Biochemist: A tryptophan stands out in this largely helical site on transposon-encoded protein TnpV, the target for our 74-residue minibinder.

The target sequence is: MYMTDEELLAKNYGFWGNARKDFMYNYRTAEWGFMQETENLDRYLTKFNDRITRKEHHMLDKALLRSGLMASIRTMDKNEWVSRCMRVRESLRKLLLKEMVYEIDLWQC

The starting binder is: MGDEDHSPEDQRELLRAKRDLAADPAFRRRSRRYSAEYQAGLIDTEQHLEKLYDAADDAHAAARRRDRRRGRRR

Co-folded model of the target and the binder:
């Protein structure tokens, strides 16, 4: 289904979908136009958000388990635990923004 | 055992913690719910982690209660 720029910009695709949407609209205008003209952009952004959300969840679970932070709950103060986990999550989100939101080219799919 | 991160006992403890969380249906449900709340903007990152801490703590406590009922030491 064809969607105008206004309709696409107004729709909430989730955190990762909106980040990709805003990046493509502003910095990948040729790719935006192609995907809009072929009626693929709405579906792409929806699937993009689902994929990166699942990847983030999986990566955080692994990082917390590999770091031993999930086991440390037994002995660590809650505020300190949250602070350490916040650093891990922030690093993962920065990595995902750089690697998956900003640096992916559509034609490489 | 002198190694901080890689002793056989540390590895077993890590695996037990993973099993306790993976085996707890309440932890899985709460973890999914909190992730959805975070993505919807209903809670921020710190609130999300605080909720995960509580869910994991509850799961570990439940696992310890099961071990005591079976008469297991350690």
């Amino acid at each position: 289904m064809y969607m105008t720029d206004e309709e696409l910009l107004a729709k909430n695709y989730g955190f990762w979908g909106n980040a990709r949407k805003d990046f493509m609209y502003n910095y990948r205008t040729a790719e935006w136009g192609f995907m809009q003209e072929t009626e693929n952009l709405d579906r792409y952004l929806t699937k993009f958000n689902d994929r990166i959300t699942r990847k983030e969840h999986h990566m955080l679970d692994k990082a917390l388990l590999r770091s031993g932070l999930m086991a440390s709950i037994r002995t660590m103060d809650k505020n300190e635990w949250v602070s350490r986990c916040m650093r891990v999550r922030e690093s993962l989100r920065k990595l995902l923004l750089k690697e998956m939101v900003y640096e992916i080219d559509l034609w490489q799919c | 055992m002198g190694d901080e991160d890689h002793s056989p006992e540390d590895q077993r403890e890590l695996l037990r913690a993973k099993r306790d969380l993976a085996a707890d249906p309440a932890f899985r449900r709460r973890s999914r719910r909190y992730s959805a709340e975070y993505q919807a903007g209903l809670i921020d990152t710190e609130q999300h982690l605080e909720k995960l801490y509580d869910a994991a703590d509850d799961a570990h406590a439940a696992a310890r209660r099961r071990d005591r009922r079976r008469g297991r030491r350690r």

Structural biologist: Every structure and binding effect here comes from computation, not measurement.

Biochemist: Binder Leu14, in helix 1, grazes target Gly68 and Ala71, while binder Gln39, in helix 2, has no steady contact. What would you anticipate from L14W with Q39L?

Structural biologist: A large predicted improvement, making this mutant the parent for subsequent comparisons. Trp14 rests against target Gly68 and Ala71, and Leu39 against target Arg54 and His57. Both probably bury more surface, but their contributions cannot be separated.

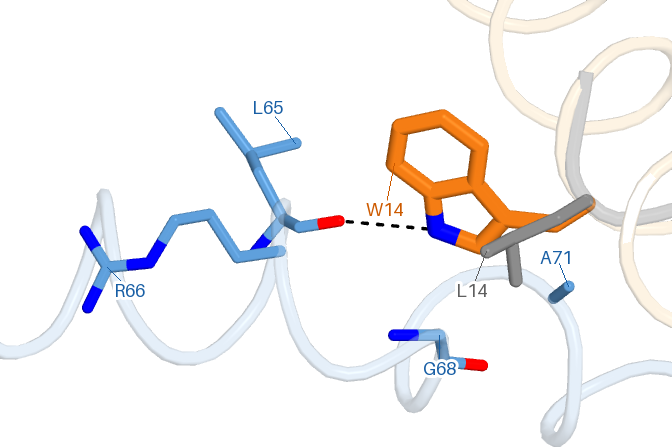
L14W near target Leu65, Arg66, Gly68 and Ala71, with the old binder overlaid on the new pose, the old side chain gray, the new orange and target residues blue. These views use one predicted model apiece and draw its polar contacts as dashes; the description keeps to bonds found in a majority of the models.

Biochemist: Binder Gly2 has no steady partner, and Leu39 meets target Arg54 and His57. In binder helix 3, His48 brushes target His57, while Tyr53 contacts target Ile73, Asp77, Lys78 and Trp81 and hydrogen-bonds to the Met76 backbone. Does a mutant with G2S, L39Q, H48Y and Y53W bind less well?

Structural biologist: No, about as well in the prediction, so the parent stays. Tyr48 lies against target His57 and hydrogen-bonds to Asp61, but Trp53 loses the backbone bond and Gln39 keeps little contact. Ser2 stays uninvolved. Gains and losses may cancel.

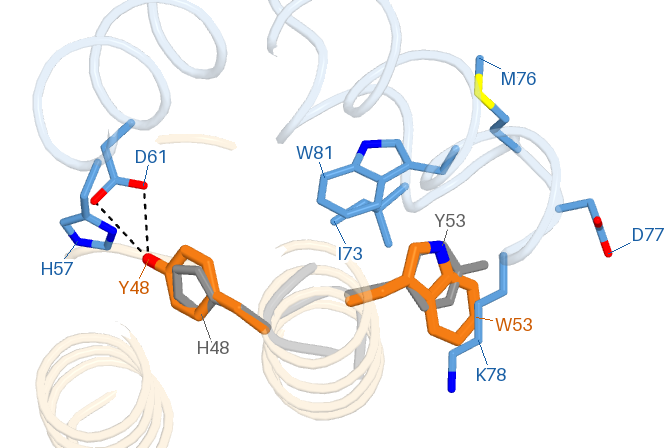
Y53W and H48Y with target His57, Asp61, Ile73, Met76, Lys78 and Trp81.

Biochemist: Binder Phe27, in helix 2, touches target Met70. Rank F27I, together with G2N at that contact-free loop position, against the parent.

Structural biologist: The parent is predicted to bind far more strongly. The mutant cannot be placed reliably on the target. Branched isoleucine may lack the ring's reach, although G2N could contribute too.

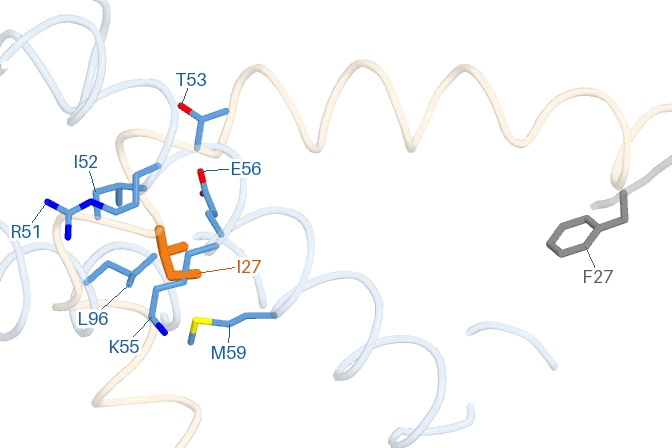
F27I overlaid on the parent's pose, with target residues including Ile52, Thr53, Glu56 and Met59.

Biochemist: Binder Glu50, in helix 3, lies against target Lys78. Will the target be bound less tightly after E50F?

Structural biologist: No, more tightly in the model, and this becomes the parent. Phe50 keeps target Lys78 and adds Asn79 and Val82. The ring plausibly covers the valine and the lysine's hydrocarbon stem.

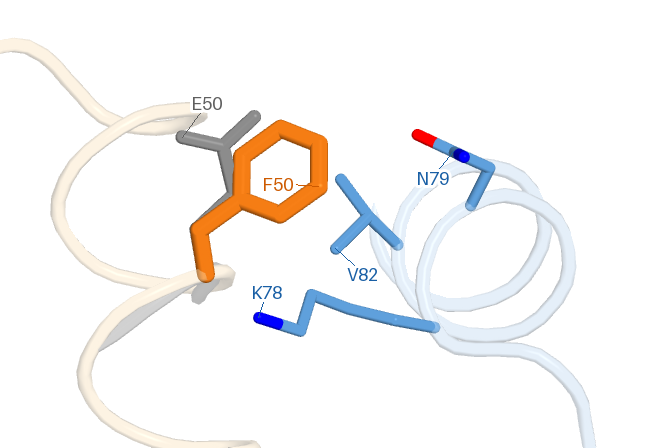
E50F with target Lys78, Asn79 and Val82.

Biochemist: Binder Trp14 now contacts target Leu65, Arg66 and Gly68, hydrogen-bonding to the Leu65 backbone. Binder Asp3 has no steady partner, Arg16 sits near the like-charged target Arg74, and Phe50 packs as you describe. Classify D3F, W14I, R16K and F50A together: affinity-enhancing, affinity-reducing or neutral?

Structural biologist: Strongly affinity-reducing, by prediction, with no dependable bound arrangement. Shrinking two contacting aromatics may remove too much packing, but none of the four replacements can be blamed individually.

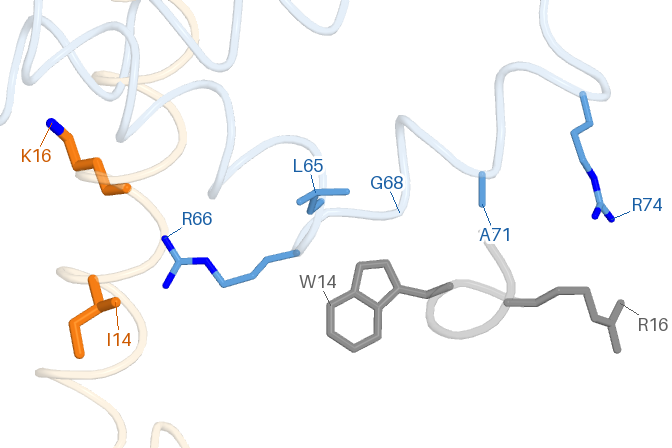
W14I and R16K overlaid on the parent's pose, with target Leu65, Arg66, Gly68, Ala71 and Arg74.

Biochemist: Binder Leu52, in helix 3, leans on target Met70. What's the binding outcome of L52V?

Structural biologist: A large computed reduction, leaving the docking uncertain. Valine is still hydrophobic, but it is shorter and less favorable in helices, so it may miss the methionine or unsettle the helix.

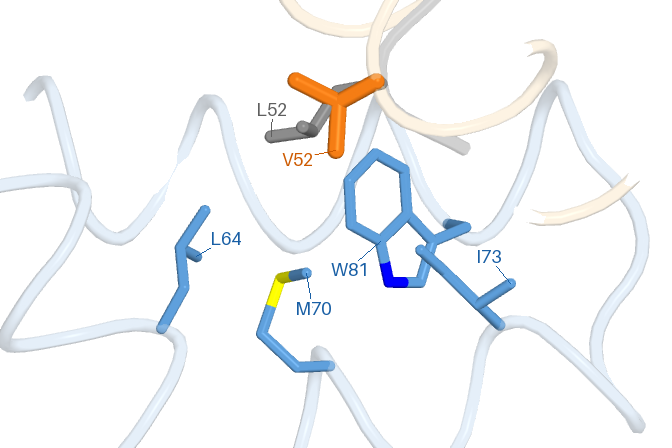
L52V with target Leu64, Met70, Ile73 and Trp81.

Biochemist: Binder Tyr53 hydrogen-bonds to the backbone of target Ile73 and Met76 while packing beside Trp81, and binder Asp57 touches target Ile73. What would you anticipate from Y53L with D57K?

Structural biologist: A steep predicted decline. No trustworthy complex emerges, and either the lost tyrosine or the reversed charge could be responsible.

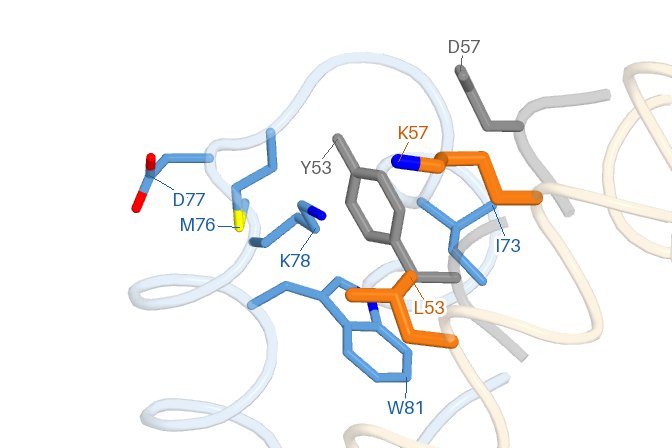
Y53L and D57K with target Ile73, Met76, Asp77, Lys78 and Trp81.

Biochemist: Take Y53L alone, replacing that same hydrogen-bonding ring. Does it bind less well than the parent?

Structural biologist: Yes, far less well in the prediction, again without a reliable placement. This replacement is therefore sufficient without D57K. Leucine has neither a hydroxyl for the target backbone nor a flat face for target Trp81, and either loss may matter.

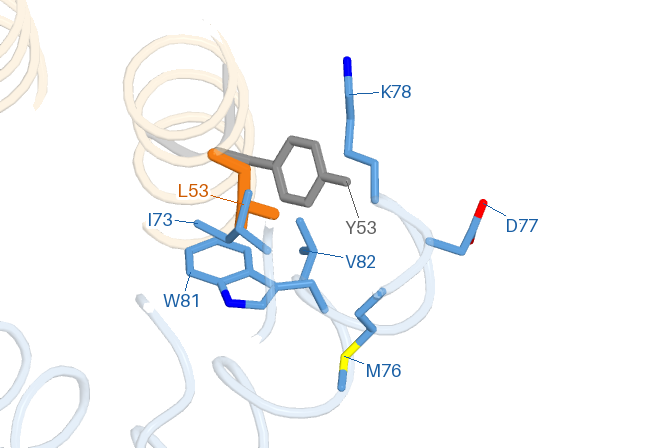
Y53L overlaid on the parent's pose, with target Ile73, Met76, Lys78, Trp81 and Val82.

Biochemist: Binder Ser35, in helix 2, touches and hydrogen-bonds to target His57. Which binds more strongly, S35H or the parent?

Structural biologist: The parent, by a wide computed margin. His35 finds no steady partner. Elsewhere, binder Asp57 leaves target Ile73, and binder His60 loses its bond to the target Met70 backbone. The larger side chain may fit poorly and shift the whole binder.

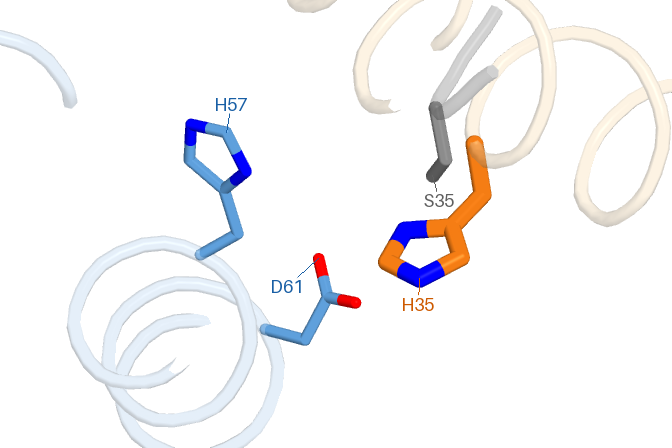
S35H with target His57 and Asp61.

Biochemist: Binder Met1 has no steady contact, Ala17 meets target Ala71, and binder Ser35 and Tyr53 make the hydrogen bonds we've discussed. Will the target be bound less tightly after M1W, A17Y, S35V and Y53V?

Structural biologist: Yes, much less tightly, the model suggests, and it offers no convincing complex. Both valines remove bonding hydroxyls, and Tyr17 might crowd target Ala71, but these effects are not separable.

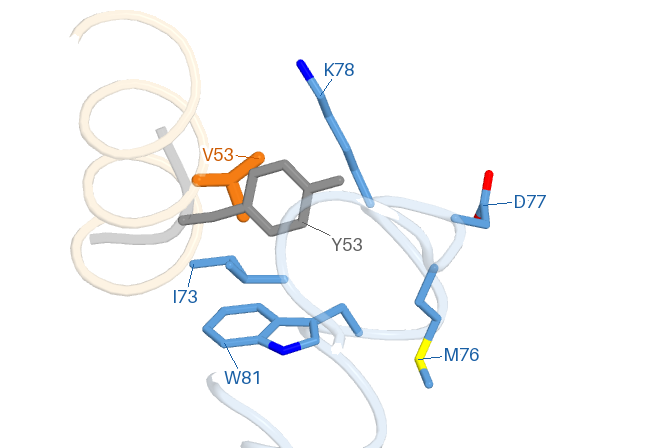
Y53V with target Ile73, Met76, Asp77, Lys78 and Trp81.

Biochemist: Binder Thr45, early in helix 3, contacts target Met86 and Arg89, hydrogen-bonding to the latter. How would you classify T45W for affinity?

Structural biologist: Affinity-reducing, as predicted. Trp45 additionally reaches target Leu60 and Leu64, and binder Ala56 gains target Ile73. However, the Arg89 hydrogen bond disappears, and binder Ser35, Asp57 and His60 lose contacts. The bulky indole perhaps gains local packing at the expense of the overall fit.

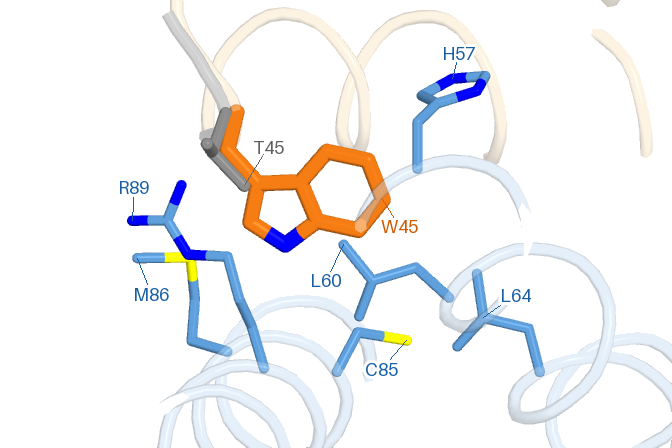
T45W with target Leu60, Leu64, Met86 and Arg89.

Biochemist: Binder Asp10 has no steady partner, His48 skims target His57, Phe50 covers target Lys78, Asn79 and Val82, and binder Asp57 meets target Ile73. What's the outcome of D10R, H48Y, F50E and D57S?

Structural biologist: A predicted improvement, and all four enter the parent. Tyr48 again packs against target His57 and hydrogen-bonds to Asp61. Binder Arg10 makes no steady contact, Glu50 keeps only target Lys78, and Ser57 just grazes target Ile73. Tyrosine's reach to the carboxylate is a plausible gain, though it is not isolated. The combination wins despite surrendering the previously helpful Phe50.

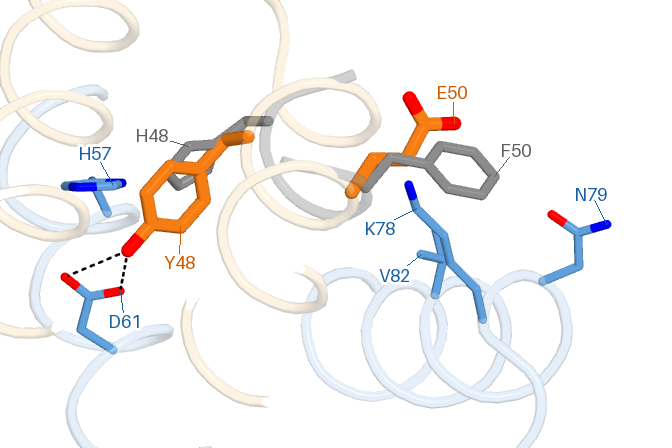
F50E and H48Y with target His57, Asp61, Lys78, Asn79 and Val82.

Biochemist: In this parent, binder Trp14 lies along target Arg66, Ser67 and Gly68, hydrogen-bonding to the Ser67 backbone. What would you anticipate from W14I alone?

Structural biologist: An improvement in modelled binding, so it is carried forward. Ile14 touches only target Gly68, but binder His6 now hydrogen-bonds to the target Arg66 backbone, and binder Arg10 to target Ser72 and the Gly68 backbone. The smaller residue may let its neighbors approach. The earlier mutant containing W14I lacks Arg10 and carries other replacements, so context probably matters.

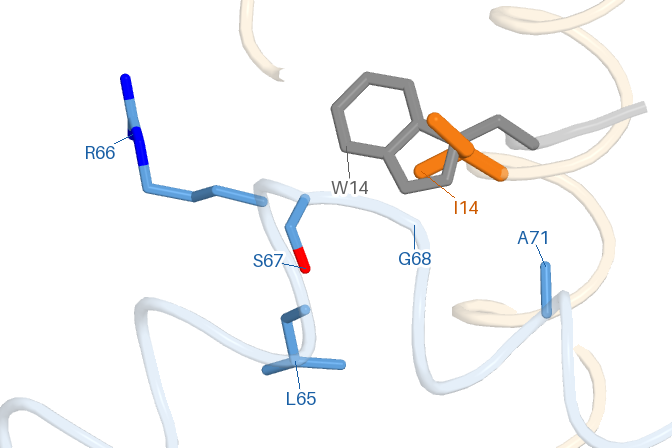
W14I with target Leu65, Arg66, Ser67, Gly68 and Ala71.

Biochemist: Binder Leu52 still rests on target Met70. Does L52Y bind less well than the parent?

Structural biologist: Yes, less well by prediction. Tyr52 meets target Trp81 instead, binder Phe27 loses target Met70, and binder His6 loses its backbone bond. Taken with the valine result, this suggests a space suited to leucine's size and shape.

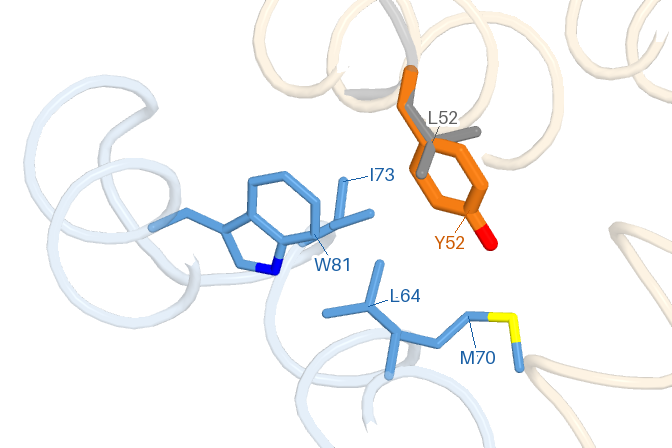
L52Y with target Leu64, Met70, Ile73 and Trp81.

Biochemist: Binder Thr45 currently sits against target Met86 and Arg89. Rank T45Y against the parent: which is stronger?

Structural biologist: Neither; they look equivalent in the model, so threonine stays. Tyr45 keeps both partners and adds target Leu60, while binder Glu46 gains target Val82. Tyrosine seems easier to accommodate than tryptophan, but the contacts don't explain why extra packing brings no benefit.

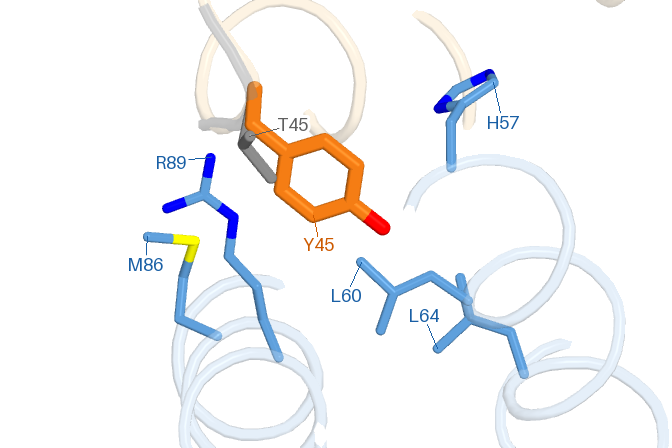
T45Y with target His57, Leu60, Leu64, Met86 and Arg89.

Biochemist: Binder Phe27 presses on target Met70. Will the target be bound less tightly after F27Y?

Structural biologist: No, about equally tightly in the prediction, and the parent stays. Tyr27 only brushes the methionine. Keeping an aromatic ring may matter more than that particular contact.

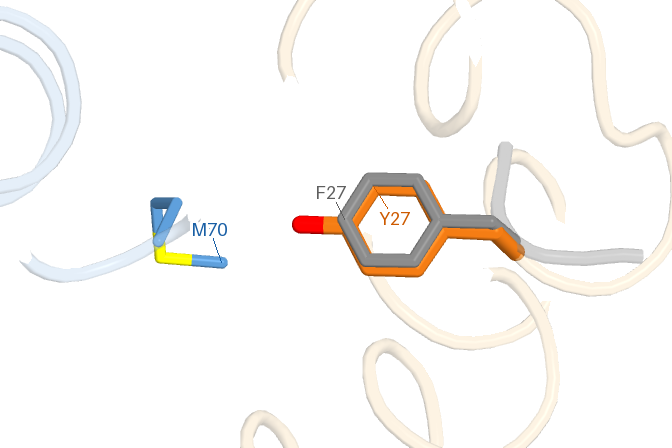
F27Y with target Met70.

Biochemist: Which design is best overall?

Structural biologist: The one carrying D10R, L14I, Q39L, H48Y and D57S relative to the start. It is predicted to bind far better, with a confidently modelled interface.

Its sequence is: MGDEDHSPERQREILRAKRDLAADPAFRRRSRRYSAEYLAGLIDTEQYLEKLYDAASDAHAAARRRDRRRGRRR

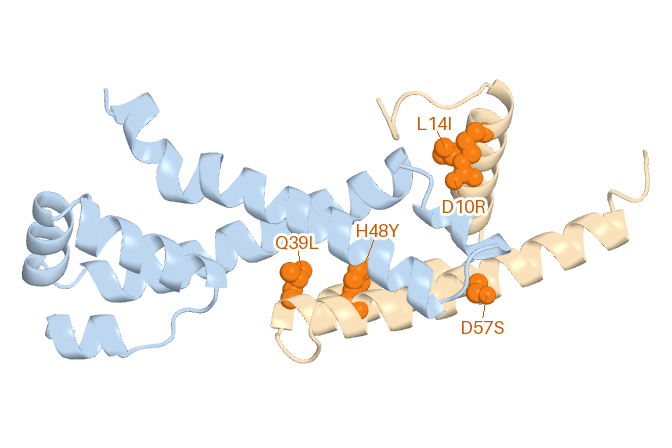
The whole final complex, with the target pale blue, the binder pale orange and side chains that differ from the start as orange spheres.

Biochemist: So what does this target want from a binder?

Structural biologist: The predictions favor an interface centered on binder helix 3. Position 53 suits an aromatic beside target Trp81, with tyrosine also bonding to the backbone. Leucine at 52 and an aromatic at 27 suit the region around target Met70. Binder Leu49 covers target Trp81, Val82, Cys85 and Met86, and binder Asp54 forms a salt bridge with target Lys78, though neither is varied here.

Around target His57, the favored binder has a small hydrogen-bonding Ser35, a hydrophobic Leu39 and a Tyr48 reaching target Asp61, the latter two supported only in combinations. Near target Gly68, the predictions prefer binder Ile14 to tryptophan when Arg10 is present. They disfavor leucine at 53, valine or tyrosine at 52, histidine at 35 and tryptophan at 45. Added bulk is best avoided where it costs contacts elsewhere.